# Reading a minibinder's interface with a maturase domain

The starting design is a 79-residue minibinder with two helices, set against a bacterial group II intron maturase-specific domain-containing protein.

Target: MCKGNTERILKGIKTVLGDLQLSLNEEKTKVVNAREESFNFLGFTIKVKENPGTGKKFPLIVPSKKAMRHIKAEIKKLTCRRNSALPKEIVVSKVNEIVRGWVNYFYYGNCSNDLLKLKGYLDERIRTYLRRKHQVKNRGYKTFPYRYLYEDLGLYKIPTTAPWTQKVKASGRR

Starting design: SNEEVMRELRELKRQAEKLQREQERTMKKLADLYFNALFNGDSDEKLDDLMARVNKMYRDMKRNKRLMRLIDRQMRIHG

A model of the two together, with the target as the first chain:
């Protein structure tokens, strides 16, 4: 029985854990200091209001072309190649926050075609992000199908058609 | 003894799991800092610093995952 080898492995594990704990503590200190100065998710909500829709009062406001370009640009910022090291669950969570806020502001208008276009864009941006992050060579439909995006990652389902799509969501997609 | 080794391995696994949870919480906070900086239009230098820290945290999290797999293998050998 090779007790010396076991002791060396255990010591190596302890050393690696110690190094990782020190590195974590350094980052925790930096995060605490910065967090007090600039924690603000409301910037997305303000930007939505800066790109008002056309038409009647809420809930009948439909998105303008400028509002559509704005939400697409925000989705692109979250899903660009630069963000590949960020956990995909966090990226999807931020996308969900922005897209849900945008949709809630405009949904009640006659905007089904706009929401279909946004859904198509969102699906493709998420697939592109995932392909780049995981170095997938195909177009991503086989590796990241509908079920993976919406059921495994929890991507926000943009409401695009009336009762049929709503019935599917209500029937327990959890 | 194998019992002593197993006890140490279980404790090391517990420590690595605690570290993983702390890394995940810290990464979430770091990602929030990065996204706030991105959407506030902060300098490229600040964005580069935050992304470098994100990349380092990502590498450290991967290293911890590999370490936990090594611990699990050792527990199988000695269990």
């Amino acid at each position: 029985m090779c007790k010396g080898n076991t002791e060396r492995i255990l010591k190596g594990i302890k050393t690696v854990l110690g190094d990782l704990q020190l590195s974590l503590n350094e980052e925790k200190t930096k995060v605490v200091n910065a967090r007090e100065e600039s924690f603000n998710f409301l910037g997305f909500t303000i930007k939505v209001k800066e790109n008002p829709g056309t038409g009647k009062k809420f809930p009948l406001i439909v998105p303008s072309k400028k509002a559509m370009r704005h939400i697409k640009a925000e989705i692109k910022k979250l899903t660009c190649r630069r963000n590949s090291a960020l956990p995909k669950e966090i990226v999807v969570s931020k996308v969900n926050e922005i897209v849900r806020g945008w949709v809630n502001y405009f949904y009640y208008g006659n905007c089904s075609n706009d929401l279909l276009k946004l859904k198509g864009y969102l699906d493709e941006r998420i697939r592109t992000y995932l392909r780049r992050k995981h170095q997938v060579k195909n177009r991503g439909y086989k590796t990241f199908p509908y079920r993976y995006l919406y059921e495994d990652l929890g991507l926000y389902k943009i409401p695009t058609t009336a009762p049929w799509t709503q019935k599917v969501k209500a029937s327990g997609r959890r | 003894s194998n019992e002593e080794v197993m006890r140490e391995l279980r404790e090391l696994k517990r420590q690595a799991e605690k570290l993983q949870r702390e890394q995940e919480r810290t990464m979430k906070k770091l990602a929030d800092l990065y996204f706030n900086a991105l959407f506030n239009g902060d300098s490229d230098e600040k964005l580069d610093d935050l992304m470098a820290r994100v990349n380092k945290m990502y590498r450290d999290m991967k290293r911890n995952k590999r370490l936990m797999r090594l611990i699990d293998r050792q527990m199988r050998i000695h269990g």

Both binder helices lie along a greasy target stripe that includes Ile13, Leu17 and Leu20. Binder Phe35 rests among target Leu78, Leu86 and Ile90, and salt bridges reach target Glu27, Arg82 and Lys94.

All structures, and all verdicts on whether binding rises, falls or holds, are computed rather than measured. Each mutant carries substitutions in the binder and is compared with the template, the best design so far.

## Tyr58 to Phe

What does removing this hydroxyl do?

Prediction: The mutant ranks about level, and the template stays. Either ring lies against target Ala85, suggesting that the hydroxyl adds little.

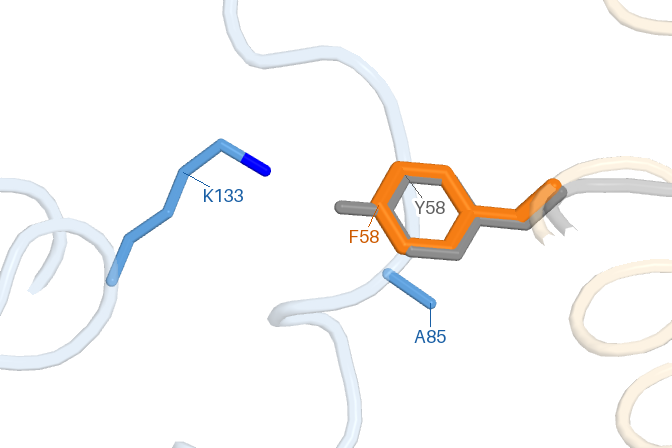
Tyr58 to Phe near target Ala85 and Lys133, with the old side chain gray, the new orange and target residues blue. These views use one predicted model apiece and draw its polar contacts as dashes; the description keeps to bonds found in a majority of the models.

## Glu8 to Lys, Leu19 to Phe, Val54 to Thr

How does this combination fare?

Prediction: It comes out ahead and becomes the template. Position 8 gives up its salt bridge to target Lys14, while Thr54 keeps target Leu86 but loses Ala85. Phe19 meets target Leu20, Gln21 and Leu24, as leucine did, and binder Lys28 gains a salt bridge to target Glu97. The larger ring may cover the greasy surface better, but no substitution can be credited individually.

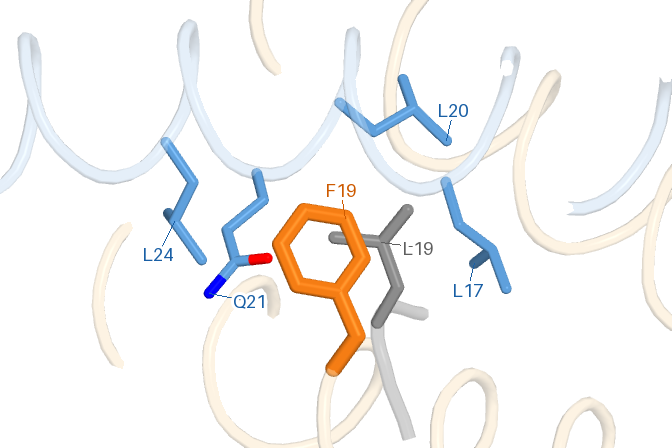
Leu19 to Phe beside target Leu17, Leu20, Gln21 and Leu24.

## Leu38 to Asp, Phe39 to Met, Arg53 to Asn

What follows from these replacements?

Prediction: The mutant ranks far worse and is dropped, with no reliable placement on the target. In the template, Leu38 touches target Lys77, binder Phe39 meets target Glu74, Lys77, Leu78 and Ile98, and Arg53 pairs with target Glu27. Losing greasy bulk and a charge pair together could explain the result.

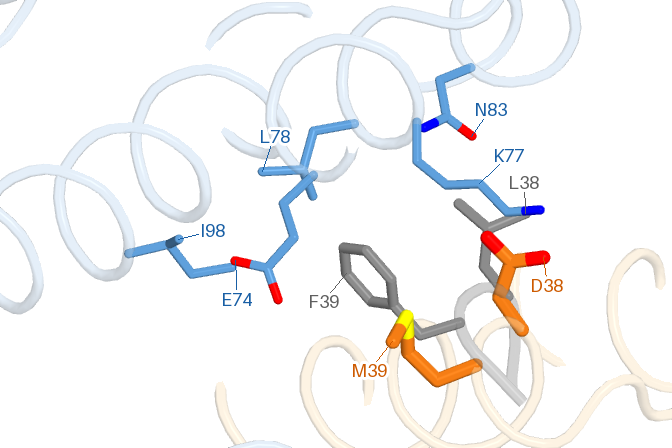
Phe39 to Met and Leu38 to Asp, overlaid on the template's pose, near target Glu74, Lys77, Leu78, Asn83 and Ile98.

## Asp44 to Glu

Does the acid's length matter?

Prediction: Binding is expected to hold steady, so Asp44 remains. Both acids form a salt bridge with target Arg82, whose flexible side chain presumably accommodates either.

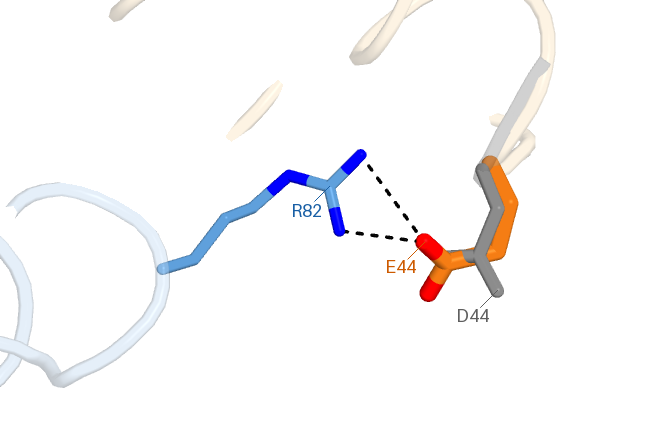
Asp44 to Glu beside target Arg82.

## Gln15 to Leu

What happens when an amide becomes a hydrocarbon?

Prediction: The mutant falls far behind and is discarded. Gln15 only grazes target Leu17, and leucine finds no lasting partner. Binder Phe19 also loses target Leu20 and Leu24, hinting at a shift in packing, though the contacts hardly explain so large a drop.

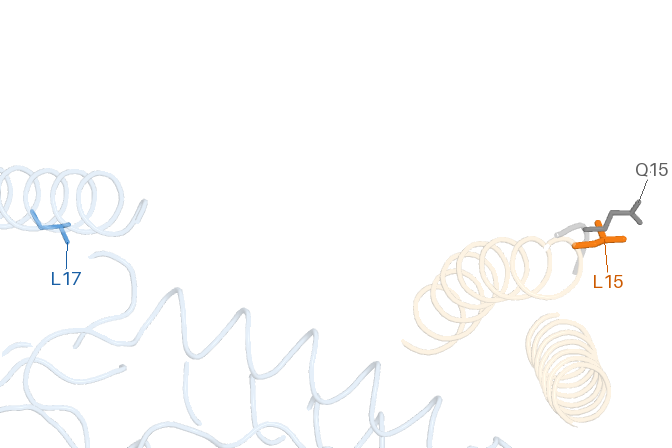
Gln15 to Leu near target Leu17.

## Leu33 to Tyr, Leu47 to Tyr, Arg63 to Tyr

How do these tyrosines affect the design?

Prediction: They are strongly disfavored by the calculation, and the template stands. No dependable binding arrangement emerges. In the template, Leu33 sits against target Val31 and Ala34, Leu47 against target Arg82, and Arg63 against target Val16 and Leu20. Rigid rings may crowd any of these sites.

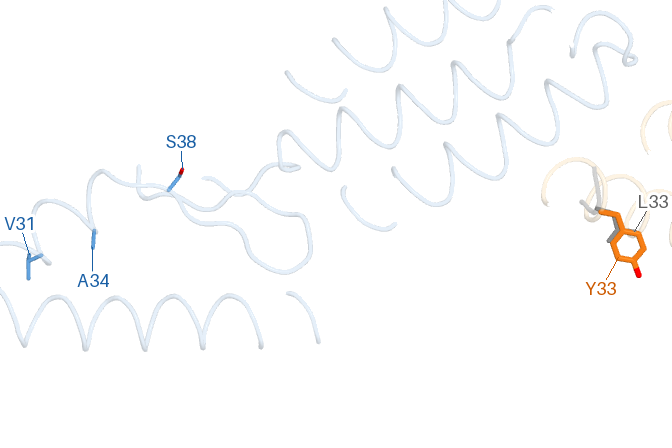
Leu33 to Tyr near target Val31, Ala34 and Ser38.

## Val5 to Thr, Tyr58 to His, His78 to Phe

What is their combined effect?

Prediction: The ranking is essentially unchanged, and none is kept. Position 5 draws back from target Thr6 as Phe78 settles against it. His58 retains target Pro87 but lacks the tyrosine's contact with target Ile90 and hydrogen bond to target Glu89. These differences may be minor or may cancel.

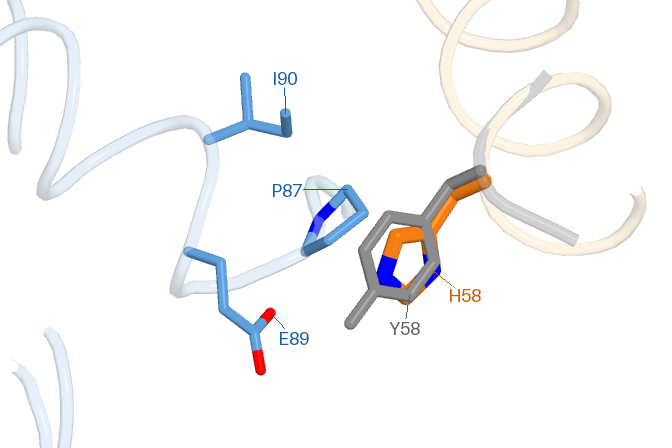
Tyr58 to His near target Pro87, Glu89 and Ile90.

## Leu12 to Phe

What does an aromatic ring do here?

Prediction: The mutant is predicted to bind more tightly and becomes the template. In the preceding template, Leu12 touches only target Ile13, whereas Phe12 spans target Leu10, Ile13, Lys14 and Leu17. Binder Gln15 and Phe19 also settle against target Leu17, although some contacts with target Leu24 disappear. The broad ring probably buries more of this greasy helix face.

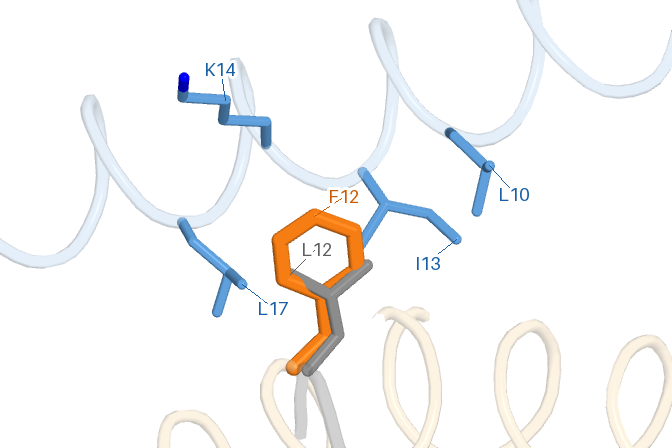
Leu12 to Phe against target Leu10, Ile13, Lys14 and Leu17.

## Asn40 to Arg

Does adding a positive charge matter?

Prediction: The mutant ranks about the same, so Asn40 stays. Asparagine hydrogen-bonds to target Glu37. Arginine lies against that residue and bonds to its backbone without forming a salt bridge, apparently an even trade.

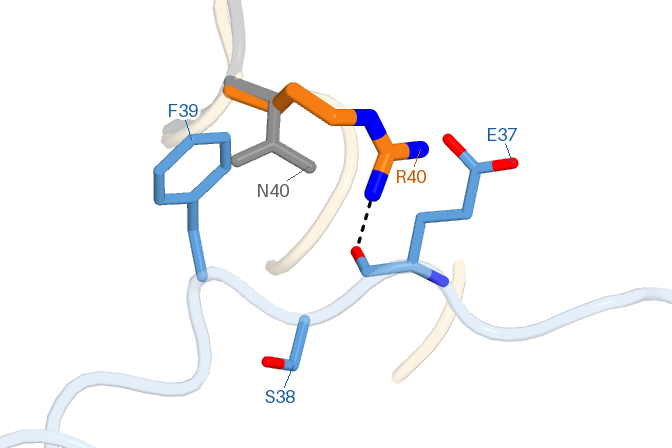
Asn40 to Arg near target Glu37, Ser38 and Phe39.

## Gln23 to Glu, Phe35 to Tyr, Asp44 to Glu

How does this mutant compare?

Prediction: It is expected to bind more weakly and is set aside. Position 23 still touches target Leu24, and position 44 still pairs with target Arg82. Tyr35 gains hydrogen bonds to target Asn83 and the Leu78 backbone but loses target Ile90. Since Glu44 alone was neutral earlier, the likelier cost is a charge or hydroxyl placed against greasy surface.

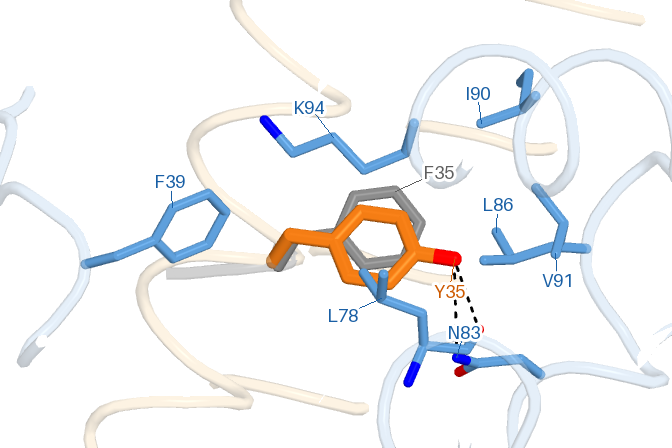
Phe35 to Tyr among target Phe39, Leu78, Asn83, Leu86, Ile90, Val91 and Lys94.

## Glu22 to Asp, Lys29 to Tyr, Asp44 to Gln

Where does this set land?

Prediction: It ranks worse and is not carried forward. The shorter Asp22 loses the salt bridge to target Lys28, and Gln44 offers target Arg82 only a hydrogen bond. Tyr29 touches target Val31, as lysine did. Binder Lys28 also parts from target Glu97, so lost charge pairing is a plausible cause.

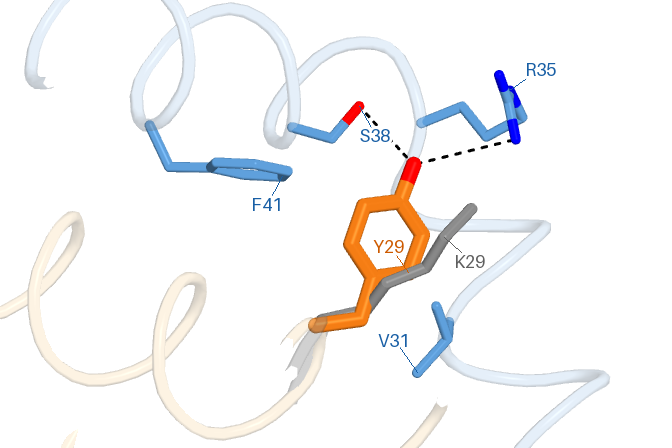
Lys29 to Tyr near target Val31, Arg35, Ser38 and Phe41.

## Tyr58 to His

What does this substitution do alone?

Prediction: The calculation finds little difference, and Tyr58 is retained. Histidine keeps target Pro87 but loses the hydrogen bond to target Glu89. Together with the phenylalanine result, this suggests that the bond is dispensable.

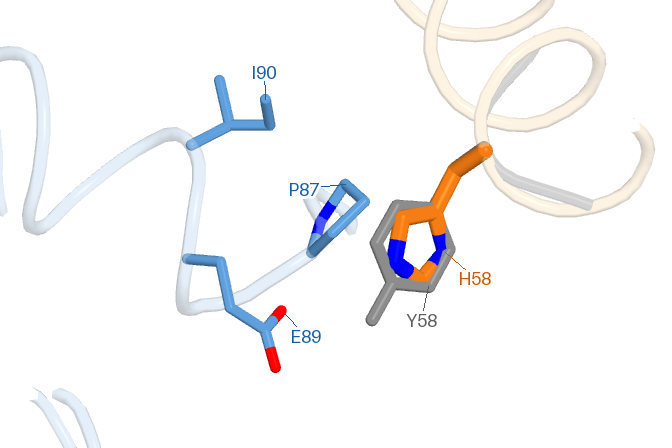
Tyr58 to His beside target Pro87, Glu89 and Ile90.

## Met27 to Leu, Leu33 to Ala, Thr54 to Ile

What comes of reshaping these side chains?

Prediction: The combination is expected to hurt greatly and is rejected. Positions 27 and 54 keep their target partners, Ile90 and Leu86 respectively, but Ala33 no longer reaches target Val31 or Ala34. That gap is a plausible cause, though the other substitutions may contribute.

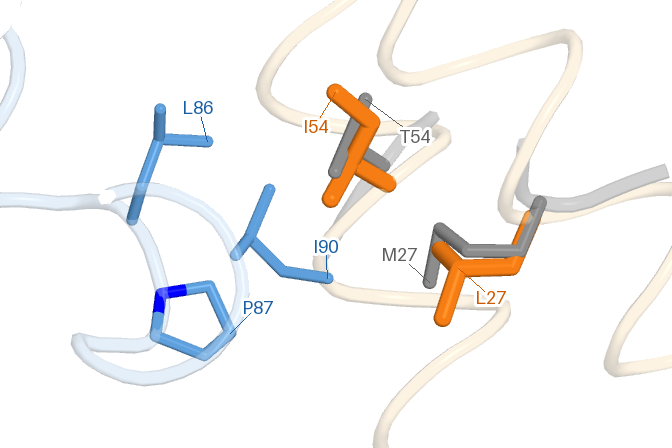
Thr54 to Ile and Met27 to Leu near target Leu86, Pro87 and Ile90.

## Asp44 to Gln

What does an amide do here by itself?

Prediction: The mutant comes out behind, leaving Asp44 in place. A hydrogen bond replaces the salt bridge to target Arg82. Glutamate, similar in size to glutamine, was tolerated, so negative charge appears to matter more than length.

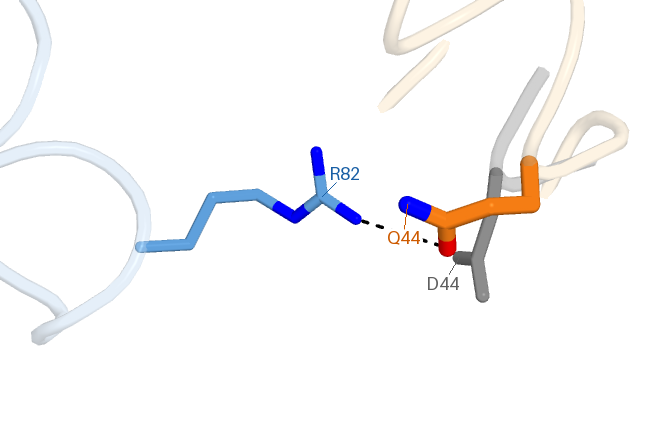
Asp44 to Gln beside target Arg82.

## Thr54 to Val, Gln74 to Phe, His78 to Tyr

How do these substitutions fare together?

Prediction: The mutant ranks far worse, lacks a trustworthy docked structure and is dropped. In the template, Thr54 meets target Leu86, Gln74 meets target Ile9, and His78 brushes target Thr6. Val54 worked in the starting design and Phe78 was tolerated in another combination, which casts some suspicion on Phe74, but the cause is unresolved.

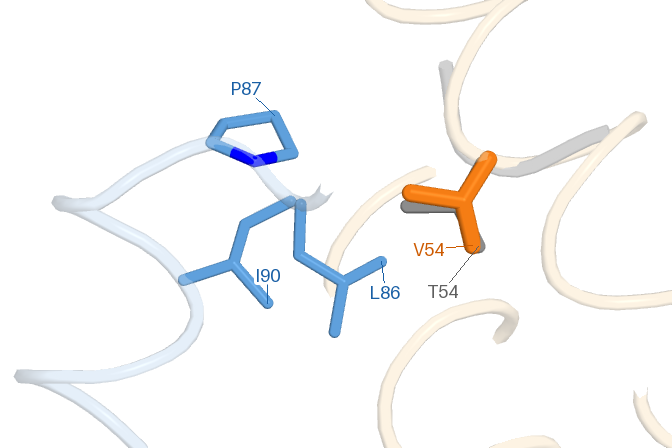
Thr54 to Val near target Leu86, Pro87 and Ile90.

## Arg53 to Lys

Can one positive side chain replace another?

Prediction: The mutant is predicted to bind much more weakly, so Arg53 stays. Lysine still touches target Glu27 and remains near the like-charged target Lys30, but the salt bridge to Glu27 is gone. Arginine's longer reach and broad charged tip probably make that pairing possible. The earlier mutant containing Asn53 is consistent with this reading.

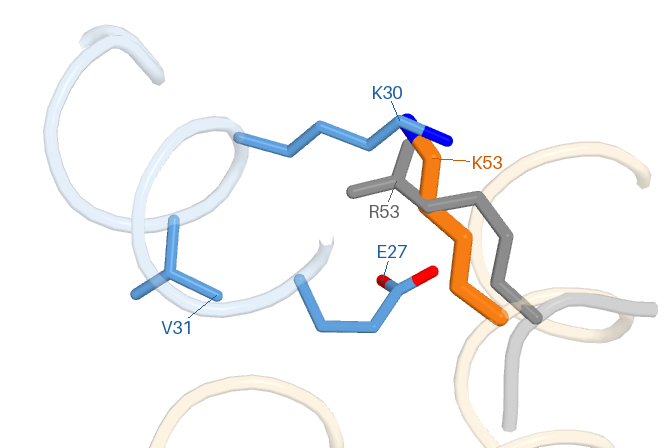
Arg53 to Lys near target Glu27, Lys30 and Val31.

## The resulting design

The best design carries Glu8 to Lys, Leu12 to Phe, Leu19 to Phe and Val54 to Thr. It ranks far better than the start, and its interface is modelled with confidence.

Final design: SNEEVMRKLREFKRQAEKFQREQERTMKKLADLYFNALFNGDSDEKLDDLMARTNKMYRDMKRNKRLMRLIDRQMRIHG

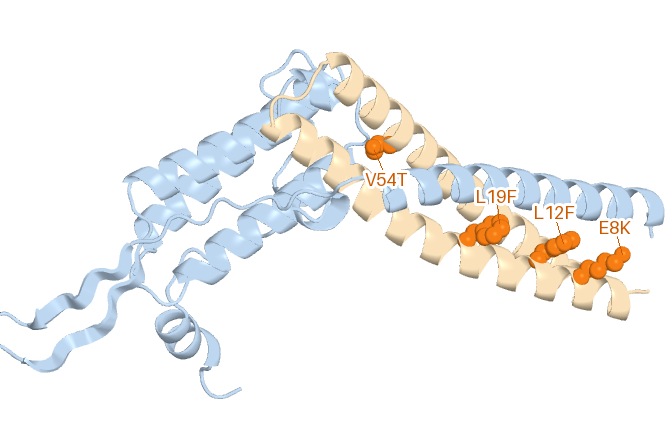
The final complex, with the target pale blue, the binder pale orange and side chains differing from the start as orange spheres.

## What this target wants

The predictions favor broad hydrophobic cover of the target stripe from Leu10 to Leu20. Phe12 has direct support, while Phe19 is supported only as part of a combination. They also favor an acid at binder position 44 facing target Arg82, arginine at 53 facing target Glu27, and glutamine over leucine at 15.

Less directly, they favor keeping binder Leu33 against target Val31 and Ala34, and binder Phe35, Leu38 and Phe39 around target Lys77 and Leu78. Binder positions 40 and 58 tolerate the alternatives tried.

The calculations argue against neutralizing position 44, swapping Arg53 for lysine, and adding rings indiscriminately. A contact that survives or a hydrogen bond that appears does not by itself mean better predicted binding.